Binder Design Against the Copper Chaperone PCu(A)C

The target is PCu(A)C, a copper chaperone from Advenella, and the sequence shown may be just one domain of it. The site spans a group of strands and their neighbouring loops, along with a partly helical stretch near the N-terminus.

Target sequence: MKKSIIAVSLGLSAVLMSGAYAQHGHNQGHAINFEVTAEKGTNNVSIDKCWIRLMPSVTPSGGFFEIKNNDSTQIAVIKAIETDAFEETMLHRSYMKDGQSGMEMVPEVIVKAGETLHFAPGGFHVMLEKPVSGLKAGDKIQARFVLGTEDKVPVTCELKPVNARSFDH

Starting binder, a 66-residue minibinder: MSTVRSEKRGDDYYIYYGDSELRFSKEAIEFFREIKDPDALQQILEPFKDNEDLRKMLFFLFNVIL

A model of the two together, with the target as the first chain:
């Protein structure tokens, strides 16, 4: 059997390109949410299918979920996700433009009235860093979704193996 | 602030962040897609652990590309 480590070493290379894009206007085009909304939004939300791809500590873990805005007129605003299982979390979004994919940190996520937003690989996601010791795939952890109203919605999230691609595995 | 971005050139994937660039062959992508052993993955990624740019680029690989 060919060693998987050898295949990775053969295909992985790092090239440091000093200053190649130190100054670029595409941050403006991809940082659409760097200005936060003044609206607090609704607290009438349902959050389901929360899972975290638990990565070894050398790389951040990814978090995903579905959120439905049950209000017929107001937006819902997610400002942050908190948990005792990871010291740091960040909201991100992904995009595809002109054959290139990318991701960027966003200060908040907005869900339109009556809509369901999926945090999934290739879309919106949570970056989670600095896991506490002892976390294992299959564990359940408690998260708190901080809304624009400042309400914290408690959600149980499932830790998934490194090869997970969805909540259902 | 810089963003993480990628493009495919032929069968290779290139990931960019700040001044850093990583190249992954098609074979490397398939390997990372199929790996199940977290201890093996830890060992493979260990050389990158202390570089914050590479950590963000690896996160992008696992959560956006894969």
């Amino acid at each position: 059997m060919k060693k998987s480590i050898i295949a990775v070493s053969l295909g992985l290379s790092a090239v440091l390109m000093s200053g190649a894009y130190a100054q670029h206007g595409h941050n403006q085009g991809h940082a659409i949410n760097f200005e936060v909304t003044a609206e607090k939004g609704t607290n009438n939300v349902s959050i389901d299918k929360c899972w975290i791809r638990l990565m070894p500590s050398v790389t951040p873990s990814g978090g995903f979920f579905e959120i439905k805005n049950n209000d017929s007129t107001q937006i819902a605003v997610i400002k942050a996700i908190e948990t005792d299982a990871f010291e740091e979390t960040m909201l991100h979004r992904s995009y595809m433009k002109d054959g290139q994919s990318g991701m960027e940190m966003v200060p908040e996520v907005i869900v339109k009235a009556g809509e369901t937003l999926h945090f999934a690989p290739g879309g919106f996601h949570v970056m989670l860093e600095k896991p506490v010791s002892g976390l294992k795939a299959g564990d359940k952890i408690q998260a708190r979704f901080v809304l624009g109203t400042e309400d914290k919605v408690p959600v149980t999230c499932e830790l998934k193996p490194v090869n997970a691609r969805s909540f259902d595995h | 602030m810089s963003t993480v971005r990628s493009e495919k050139r032929g069968d290779d994937y290139y990931i960019y962040y700040g001044d850093s660039e990583l190249r992954f062959s098609k074979e490397a992508i398939e390997f990372f897609r199929e790996i199940k052993d977290p201890d093996a993955l830890q060992q493979i990624l260990e050389p990158f652990k202390d570089n914050e740019d590479l950590r963000k680029m690896l996160f992008f690989l696992f959560n956006v590309i894969l």

All structures and binding changes here are computed predictions, not measurements.

At the start, the binder's first strand pairs with target Ser101 and Met103, and its second helix lies along the target loop from Pro56 to Thr59. Its third helix sets Phe59 and Phe60 against the surface around target Met103, while binder Arg55 forms a salt bridge with target Glu129. Each candidate carries one change and is compared with the parent, the best design up to that point.

Q: How would binding to the target shift if the binder took on Thr3 to Pro?

A: It would probably not shift, so the parent stays. Thr3, in the loop before the first strand, only grazes target Tyr95, Met103 and Glu104, and proline still grazes the last two. Binder Val64 also loses contact with target Met103. Proline removes a backbone NH, but the strand pairing begins at binder Val4, which may explain the tolerance.

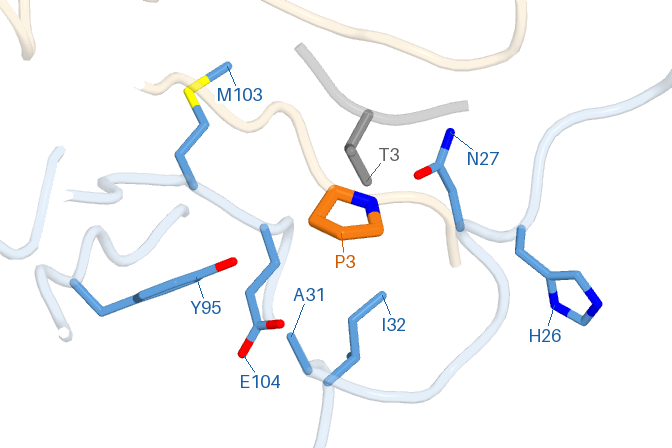
Thr3 to Pro near target Tyr95, Met103 and Glu104, with the old side chain gray, the new one orange and target residues blue. Each close-up shows one of several predicted models, with close polar atoms joined by dashes; the description keeps to bonds found in a majority of the models.

Q: Does Gln43 to Trp impair binding of this binder to the target?

A: No; predicted binding is left intact, and the parent is retained. Neither side chain at this second-helix position makes lasting contact with the target. The pose moves: binder Gln42 gains a hydrogen bond to the backbone of target Val58, while binder Lys36 and Leu45 part from target Asn163 and Thr59, respectively. A large ring seems to add little without a surface to cover.

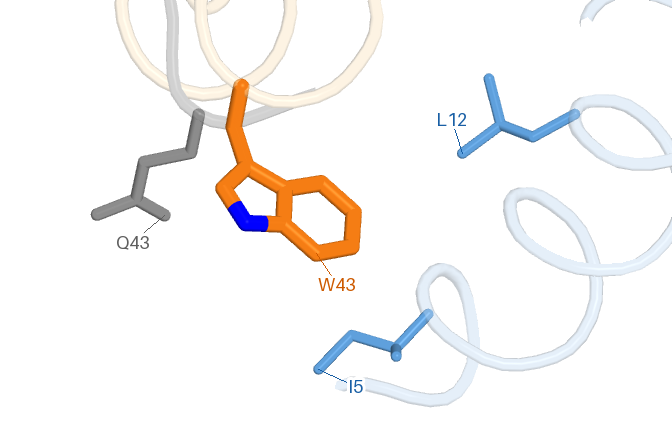
Gln43 to Trp, shown with target Ile5 and Leu12.

Q: If Glu46 to Lys were adopted, would it be worth keeping for binding purposes?

A: Not especially; modelled binding barely changes, and it is not kept. Both residues, on the second helix, just brush target Val58, although binder Gln42 gains a hydrogen bond to that valine's backbone. Reversing the charge probably matters little because neither side chain has a charged partner on the target.

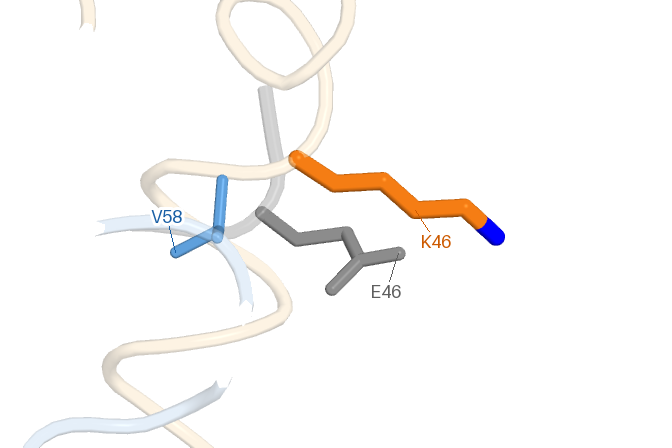
Glu46 to Lys beside target Val58.

Q: How does the Asn63 to Lys candidate bind the target compared with the parent?

A: It is predicted to bind far more weakly and is dropped. Asn63, on the third helix, hydrogen-bonds to target Arg53, rests against target Phe64 and makes a backbone hydrogen bond with target Gly122. With lysine, the binder cannot be placed reliably, so there are no new contacts to read. Plausibly, a long, positive side chain fits badly in a confined spot beside an arginine.

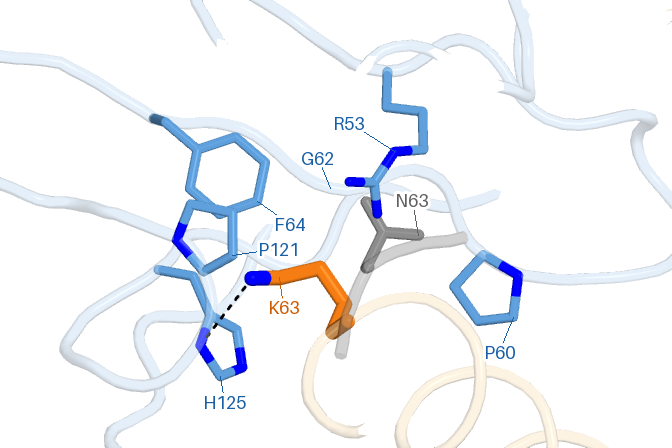
Asn63 to Lys among target Arg53, Phe64 and His125.

Q: Does Ile15 to Val cost us anything in binding to the target?

A: No, it gains predicted binding, and this candidate becomes the parent. Position 15 is on the second strand, where neither residue keeps any contact with the target, so the contacts do not explain the gain. Valine is a methylene smaller and suits strands well; it might let the binder's own fold settle differently, but that is conjecture.

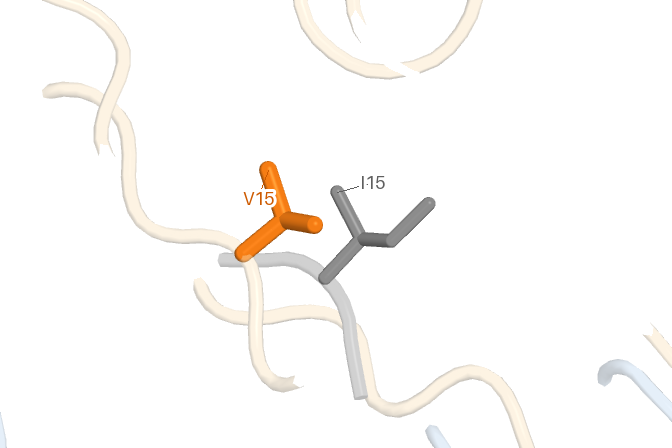
Ile15 to Val, with no target residue near enough to draw.

Q: What would happen to binding if the binder took on Phe48 to Ile?

A: It would probably stay about the same, so Phe48 remains. This residue, in the loop after the second helix, leans on target Leu12. Isoleucine gives up that contact, while binder Ile44 picks up target Ile5. One hydrophobic contact with the target's N-terminal stretch may simply be standing in for another.

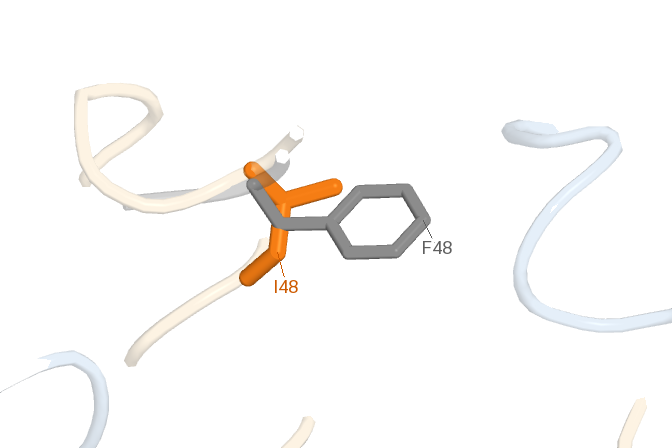
Phe48 to Ile, with the old binder laid onto the new pose and no target residue close enough to show.

Q: Does Glu21 to Gln impair binding?

A: No; binding is expected to hold level, and the parent stands. In this parent, Glu21 on the third strand only skims target Val15, and glutamine has no persistent contact. The change keeps the size and removes the charge, which apparently does little at this edge of the interface.

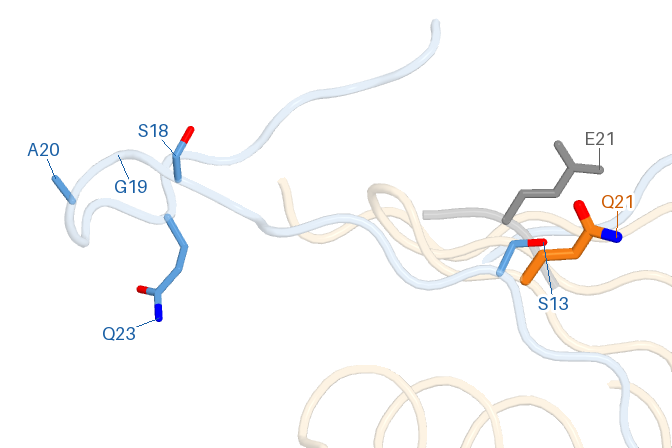
Glu21 to Gln, shown with target Ser13, Ser18 and Gln23.

Q: Would Pro38 to Ala be worth keeping for binding purposes?

A: Not especially; computed binding hardly moves, so it is set aside. Pro38, early in the second helix, lightly touches target Pro56 and Val162, and alanine does likewise. Both residues are comfortable at the start of a helix, and this glancing contact does not seem to need the ring.

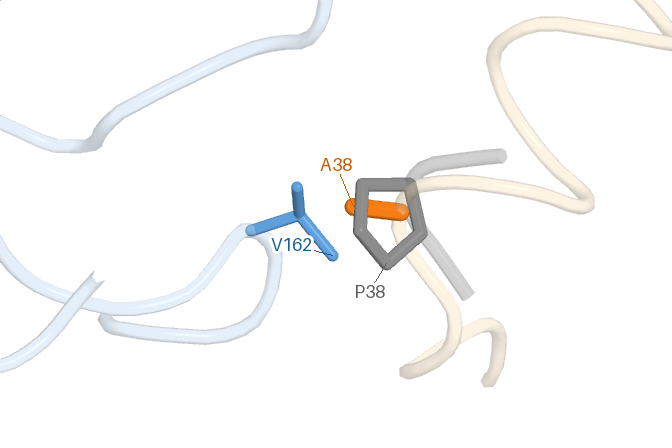
Pro38 to Ala near target Val162.

Q: How does the Leu45 to Ile candidate compare with the parent?

A: It binds more weakly in the model and is discarded. Leu45, on the second helix, lies against target Val58 and Thr59, whereas isoleucine reaches only Val58. Binder Gln42 and Arg55 also lose their hydrogen bonds to the backbone of target Ser57, and Gln42 comes away from Val58. Isoleucine has the same volume but branches nearer the backbone, which may disturb how the helix seats on this loop.

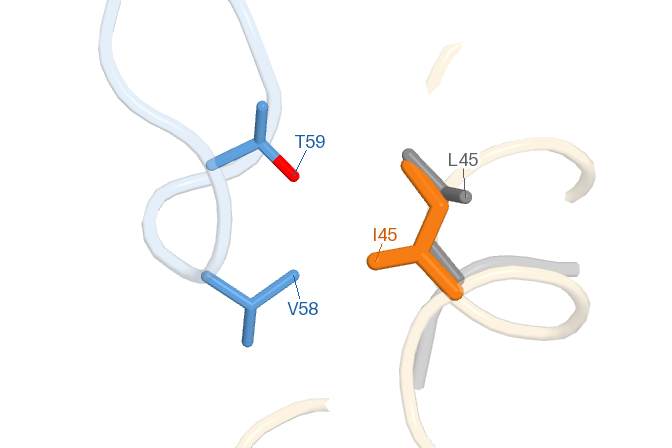
Leu45 to Ile against target Val58 and Thr59.

Q: Does Val64 to Ala cost us anything in binding?

A: Yes, predicted binding is lost, so valine stays. Val64, at the end of the third helix, nestles against target Ser94 and Met103. Alanine only brushes target Ser94 and Gly122, and binder Lys56 loses its contact with Met103 too. Removing two methyl groups likely leaves the space beside the methionine underfilled.

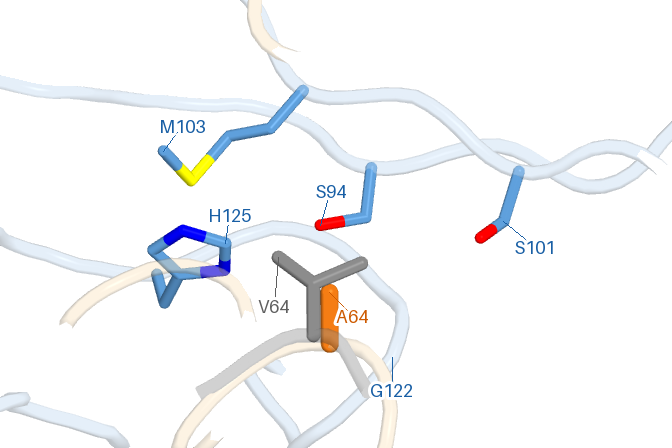
Val64 to Ala among target Ser94, Met103 and Gly122.

Q: How would binding shift with Arg23 to Tyr?

A: It would probably not shift, and the parent carries on. On the third strand, arginine makes faint contact with target Gly11, and tyrosine with target Val15. Binder Lys8 gains contact with target Gly99, while binder Glu7 loses its hydrogen bond to target Gln100. The ring appears to find no surface to settle on.

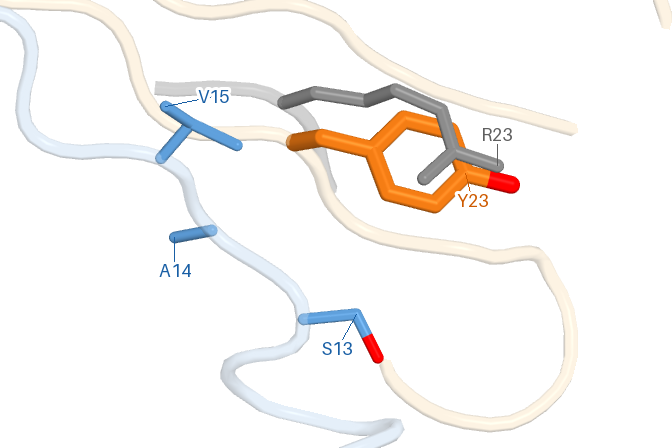
Arg23 to Tyr near target Ser13, Ala14 and Val15.

Q: Does Gln42 to Tyr impair binding to the target?

A: No; modelled binding is about equal, and Gln42 is retained. This second-helix glutamine lies against target Pro56 and Val58 and hydrogen-bonds to the backbone of target Ser57. Tyrosine keeps the packing but not the bond, and the bond from binder Glu7 to target Gln100 also goes. Its broad ring may cover enough of the loop to compensate.

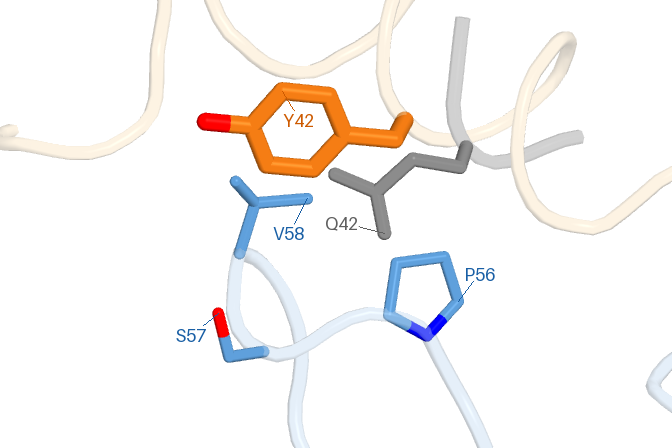
Gln42 to Tyr beside target Pro56, Ser57 and Val58.

Q: If Phe62 to Tyr were adopted, would it be worth keeping?

A: Yes, predicted binding improves, and the new parent carries both Val15 and Tyr62. Either ring on the third helix rests on target Met55, with the residue's backbone hydrogen-bonded to target Arg53. Neighbouring binder Asn63 gains contact with target His125, while the bond from binder Glu7 to target Gln100 is lost. The added hydroxyl shows no bond to the target, so the gain may reflect slightly different seating of the helix.

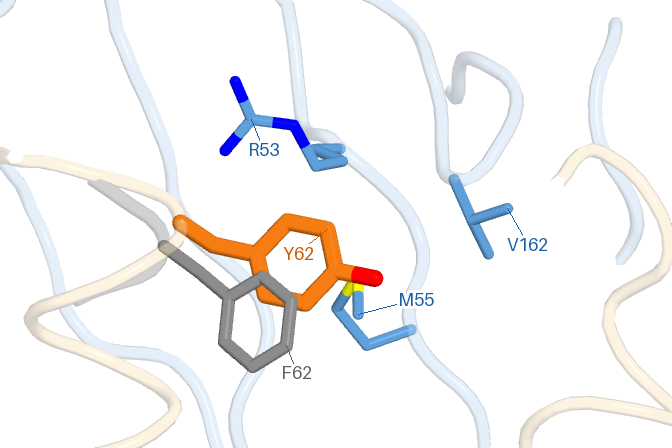
Phe62 to Tyr with target Arg53, Met55 and Val162.

Q: How does the Arg23 to Glu candidate bind compared with the parent?

A: It is expected to bind much as the parent does and is not carried forward. A passing touch on target Gly11 becomes one on target Ala7. Positive, negative and aromatic side chains all fare alike here, suggesting that this third-strand position contributes little to the interface.

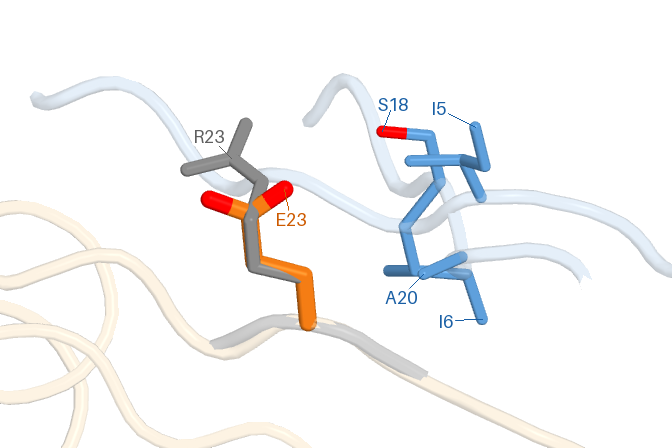
Arg23 to Glu, with the old binder laid onto the new pose, shown with target Ile5, Ile6, Ser18 and Ala20.

Q: Does Asn63 to Val cost us anything in binding?

A: No cost; predicted binding holds, and the parent stays. Valine gives up the hydrogen bond to target Arg53, but still rests against target Phe64 and His125 and makes a backbone hydrogen bond with target Gly122. Elsewhere, binder Leu45 and Lys56 lose target Thr59 and Met127, respectively, and binder Glu52 is no longer near the like-charged target Glu129. Set beside the lysine result, this suggests that being compact and uncharged matters more at position 63 than bonding to Arg53.

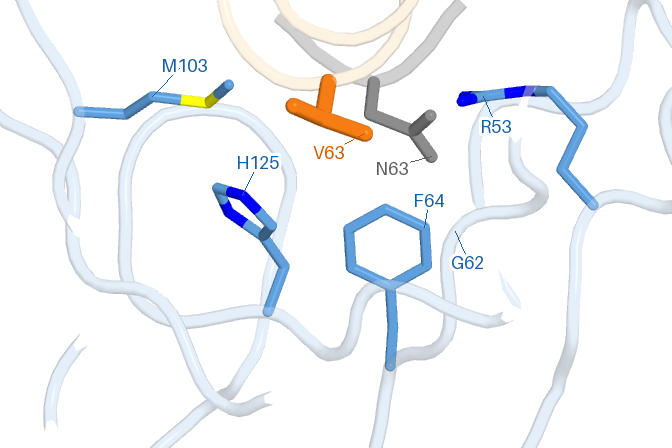
Asn63 to Val among target Arg53, Phe64 and His125.

Q: How would binding shift if the binder took on Leu66 to Ile?

A: It would probably be unchanged, so leucine remains. Leu66, the binder's last residue, hydrogen-bonds through its backbone to target Arg165; isoleucine lies against that arginine instead. A chain end is usually mobile, which may be why either arrangement serves.

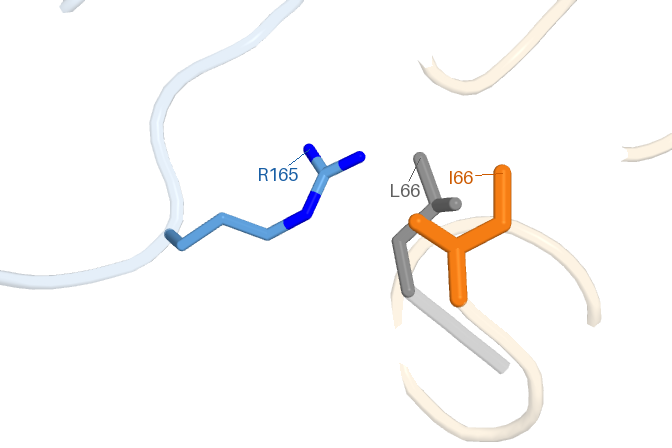
Leu66 to Ile beside target Arg165.

Q: Does Lys56 to Leu impair binding of this binder?

A: No, it improves modelled binding, and Leu56 joins Val15 and Tyr62 in the parent. Lys56, on the third helix, hydrogen-bonds to target His92 and lies against target Met103 and Met127. Leucine keeps only Met103, but a nonpolar side chain plausibly suits a methionine-rich surface better than a charged one.

The target's loop is also held differently. Binder Gln42 trades packing against target Val58 for hydrogen bonds to its backbone and to target Ser57, and the backbone of binder Arg55 bonds to target Thr59. Binder Leu45 and Lys49 lose target Thr59 and Val58, respectively. The gain may come partly from this rearrangement.

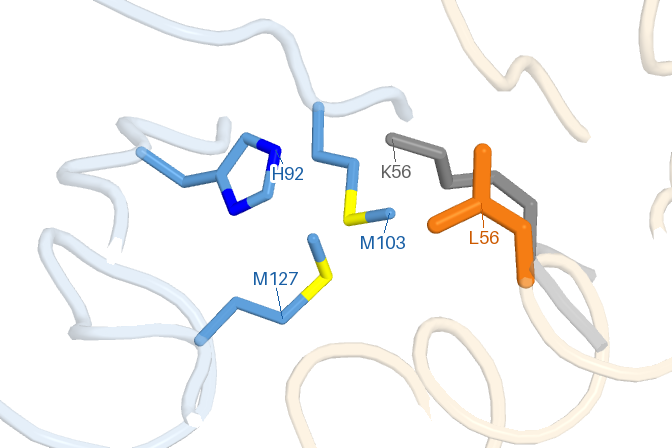
Lys56 to Leu with target His92, Met103 and Met127.

Q: Would Val64 to Asn be worth keeping for binding purposes?

A: No, computed binding declines, and valine is retained. Asparagine hydrogen-bonds to target Ser94 but gives up valine's packing against Ser94 and Met103. Binder Lys49 and Arg55 make new contacts with target Val58, and binder Leu56 with target Met127. However, binder Gln42 loses hydrogen bonds to target Ser57 and Val58, and binder Lys8 its backbone bond with target Gly99. Together with alanine, this suggests that position 64 needs nonpolar bulk, which a hydrogen bond does not replace.

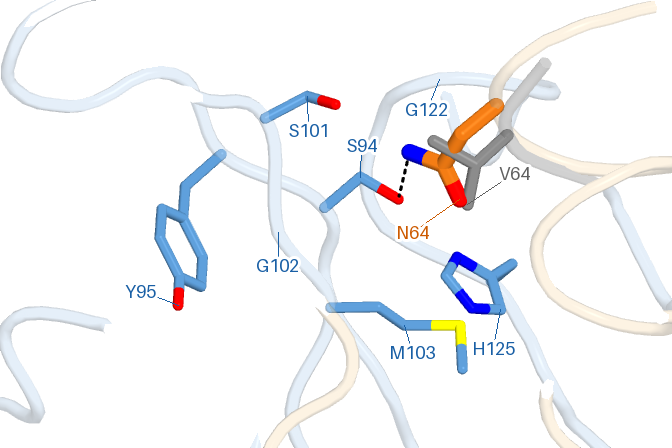
Val64 to Asn among target Ser94, Met103 and His125.

Q: How does the Gln42 to Leu candidate bind compared with the parent?

A: It is predicted to bind more weakly and is not adopted. In this parent, Gln42 hydrogen-bonds to target Ser57 and to the backbone of Ser57 and Val58. Leucine lies against target Pro56 and Val58 but cannot make those bonds. Binder Arg55 and Phe59 lose backbone bonds to target Thr59, although binder Lys49 and Arg55 gain contacts with Val58. Tyrosine was tolerated here, perhaps because its ring covers more surface, or because that earlier parent had fewer Gln42 bonds to lose.

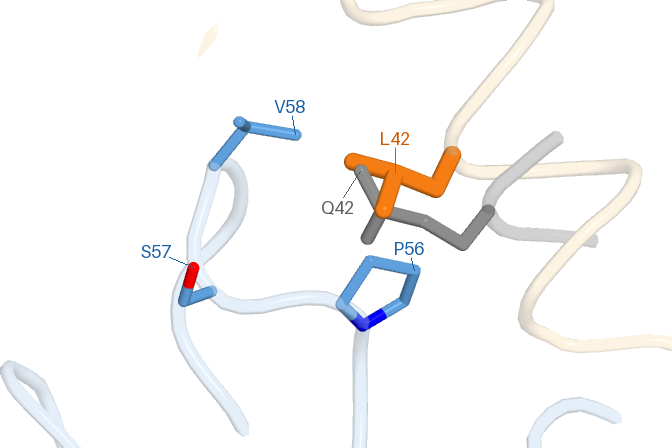
Gln42 to Leu beside target Pro56, Ser57 and Val58.

The best design overall combines Ile15 to Val, Phe62 to Tyr and Lys56 to Leu. It is predicted to bind far better than the starting binder, with a confidently modelled interface.

Final binder sequence: MSTVRSEKRGDDYYVYYGDSELRFSKEAIEFFREIKDPDALQQILEPFKDNEDLRLMLFFLYNVIL

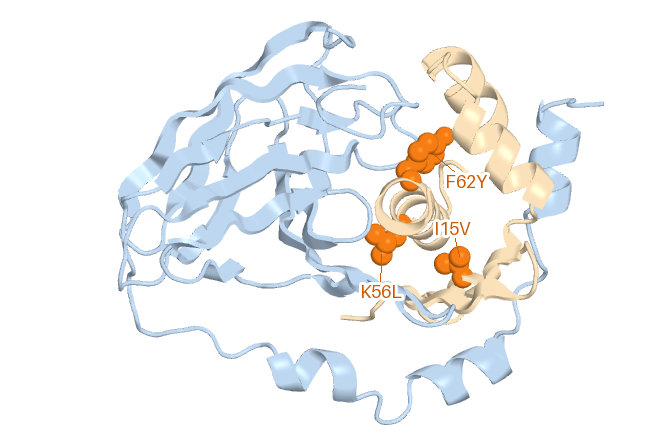
The final complex, with the target pale blue, the binder pale orange and the side chains that differ from the start as orange spheres.

For this target, the predictions favor nonpolar side chains around its Met103: leucine at binder position 56 and valine at 64, alongside Phe59 and Phe60. They favor tyrosine at binder position 62 against target Met55, and a compact, uncharged residue such as asparagine or valine at 63. Along the target loop from Pro56 to Thr59, they favor binder Leu45 and a hydrogen-bonding Gln42. Valine is preferred at binder position 15, for reasons the contacts leave open.

The final model also pairs the backbones of binder Val4, Ser6 and Lys8 with target Met103, Ser101 and Gly99, and keeps the salt bridge from binder Arg55 to target Glu129. These residues, like Phe59 and Phe60, are never varied, so their importance is inferred from structure alone.

The binder substitutions to avoid, by these predictions, are lysine at 63 above all, then alanine or asparagine at 64, isoleucine at 45 and leucine at 42. The changes tried at peripheral positions 3, 21, 23, 38, 43, 46, 48 and 66 make little predicted difference.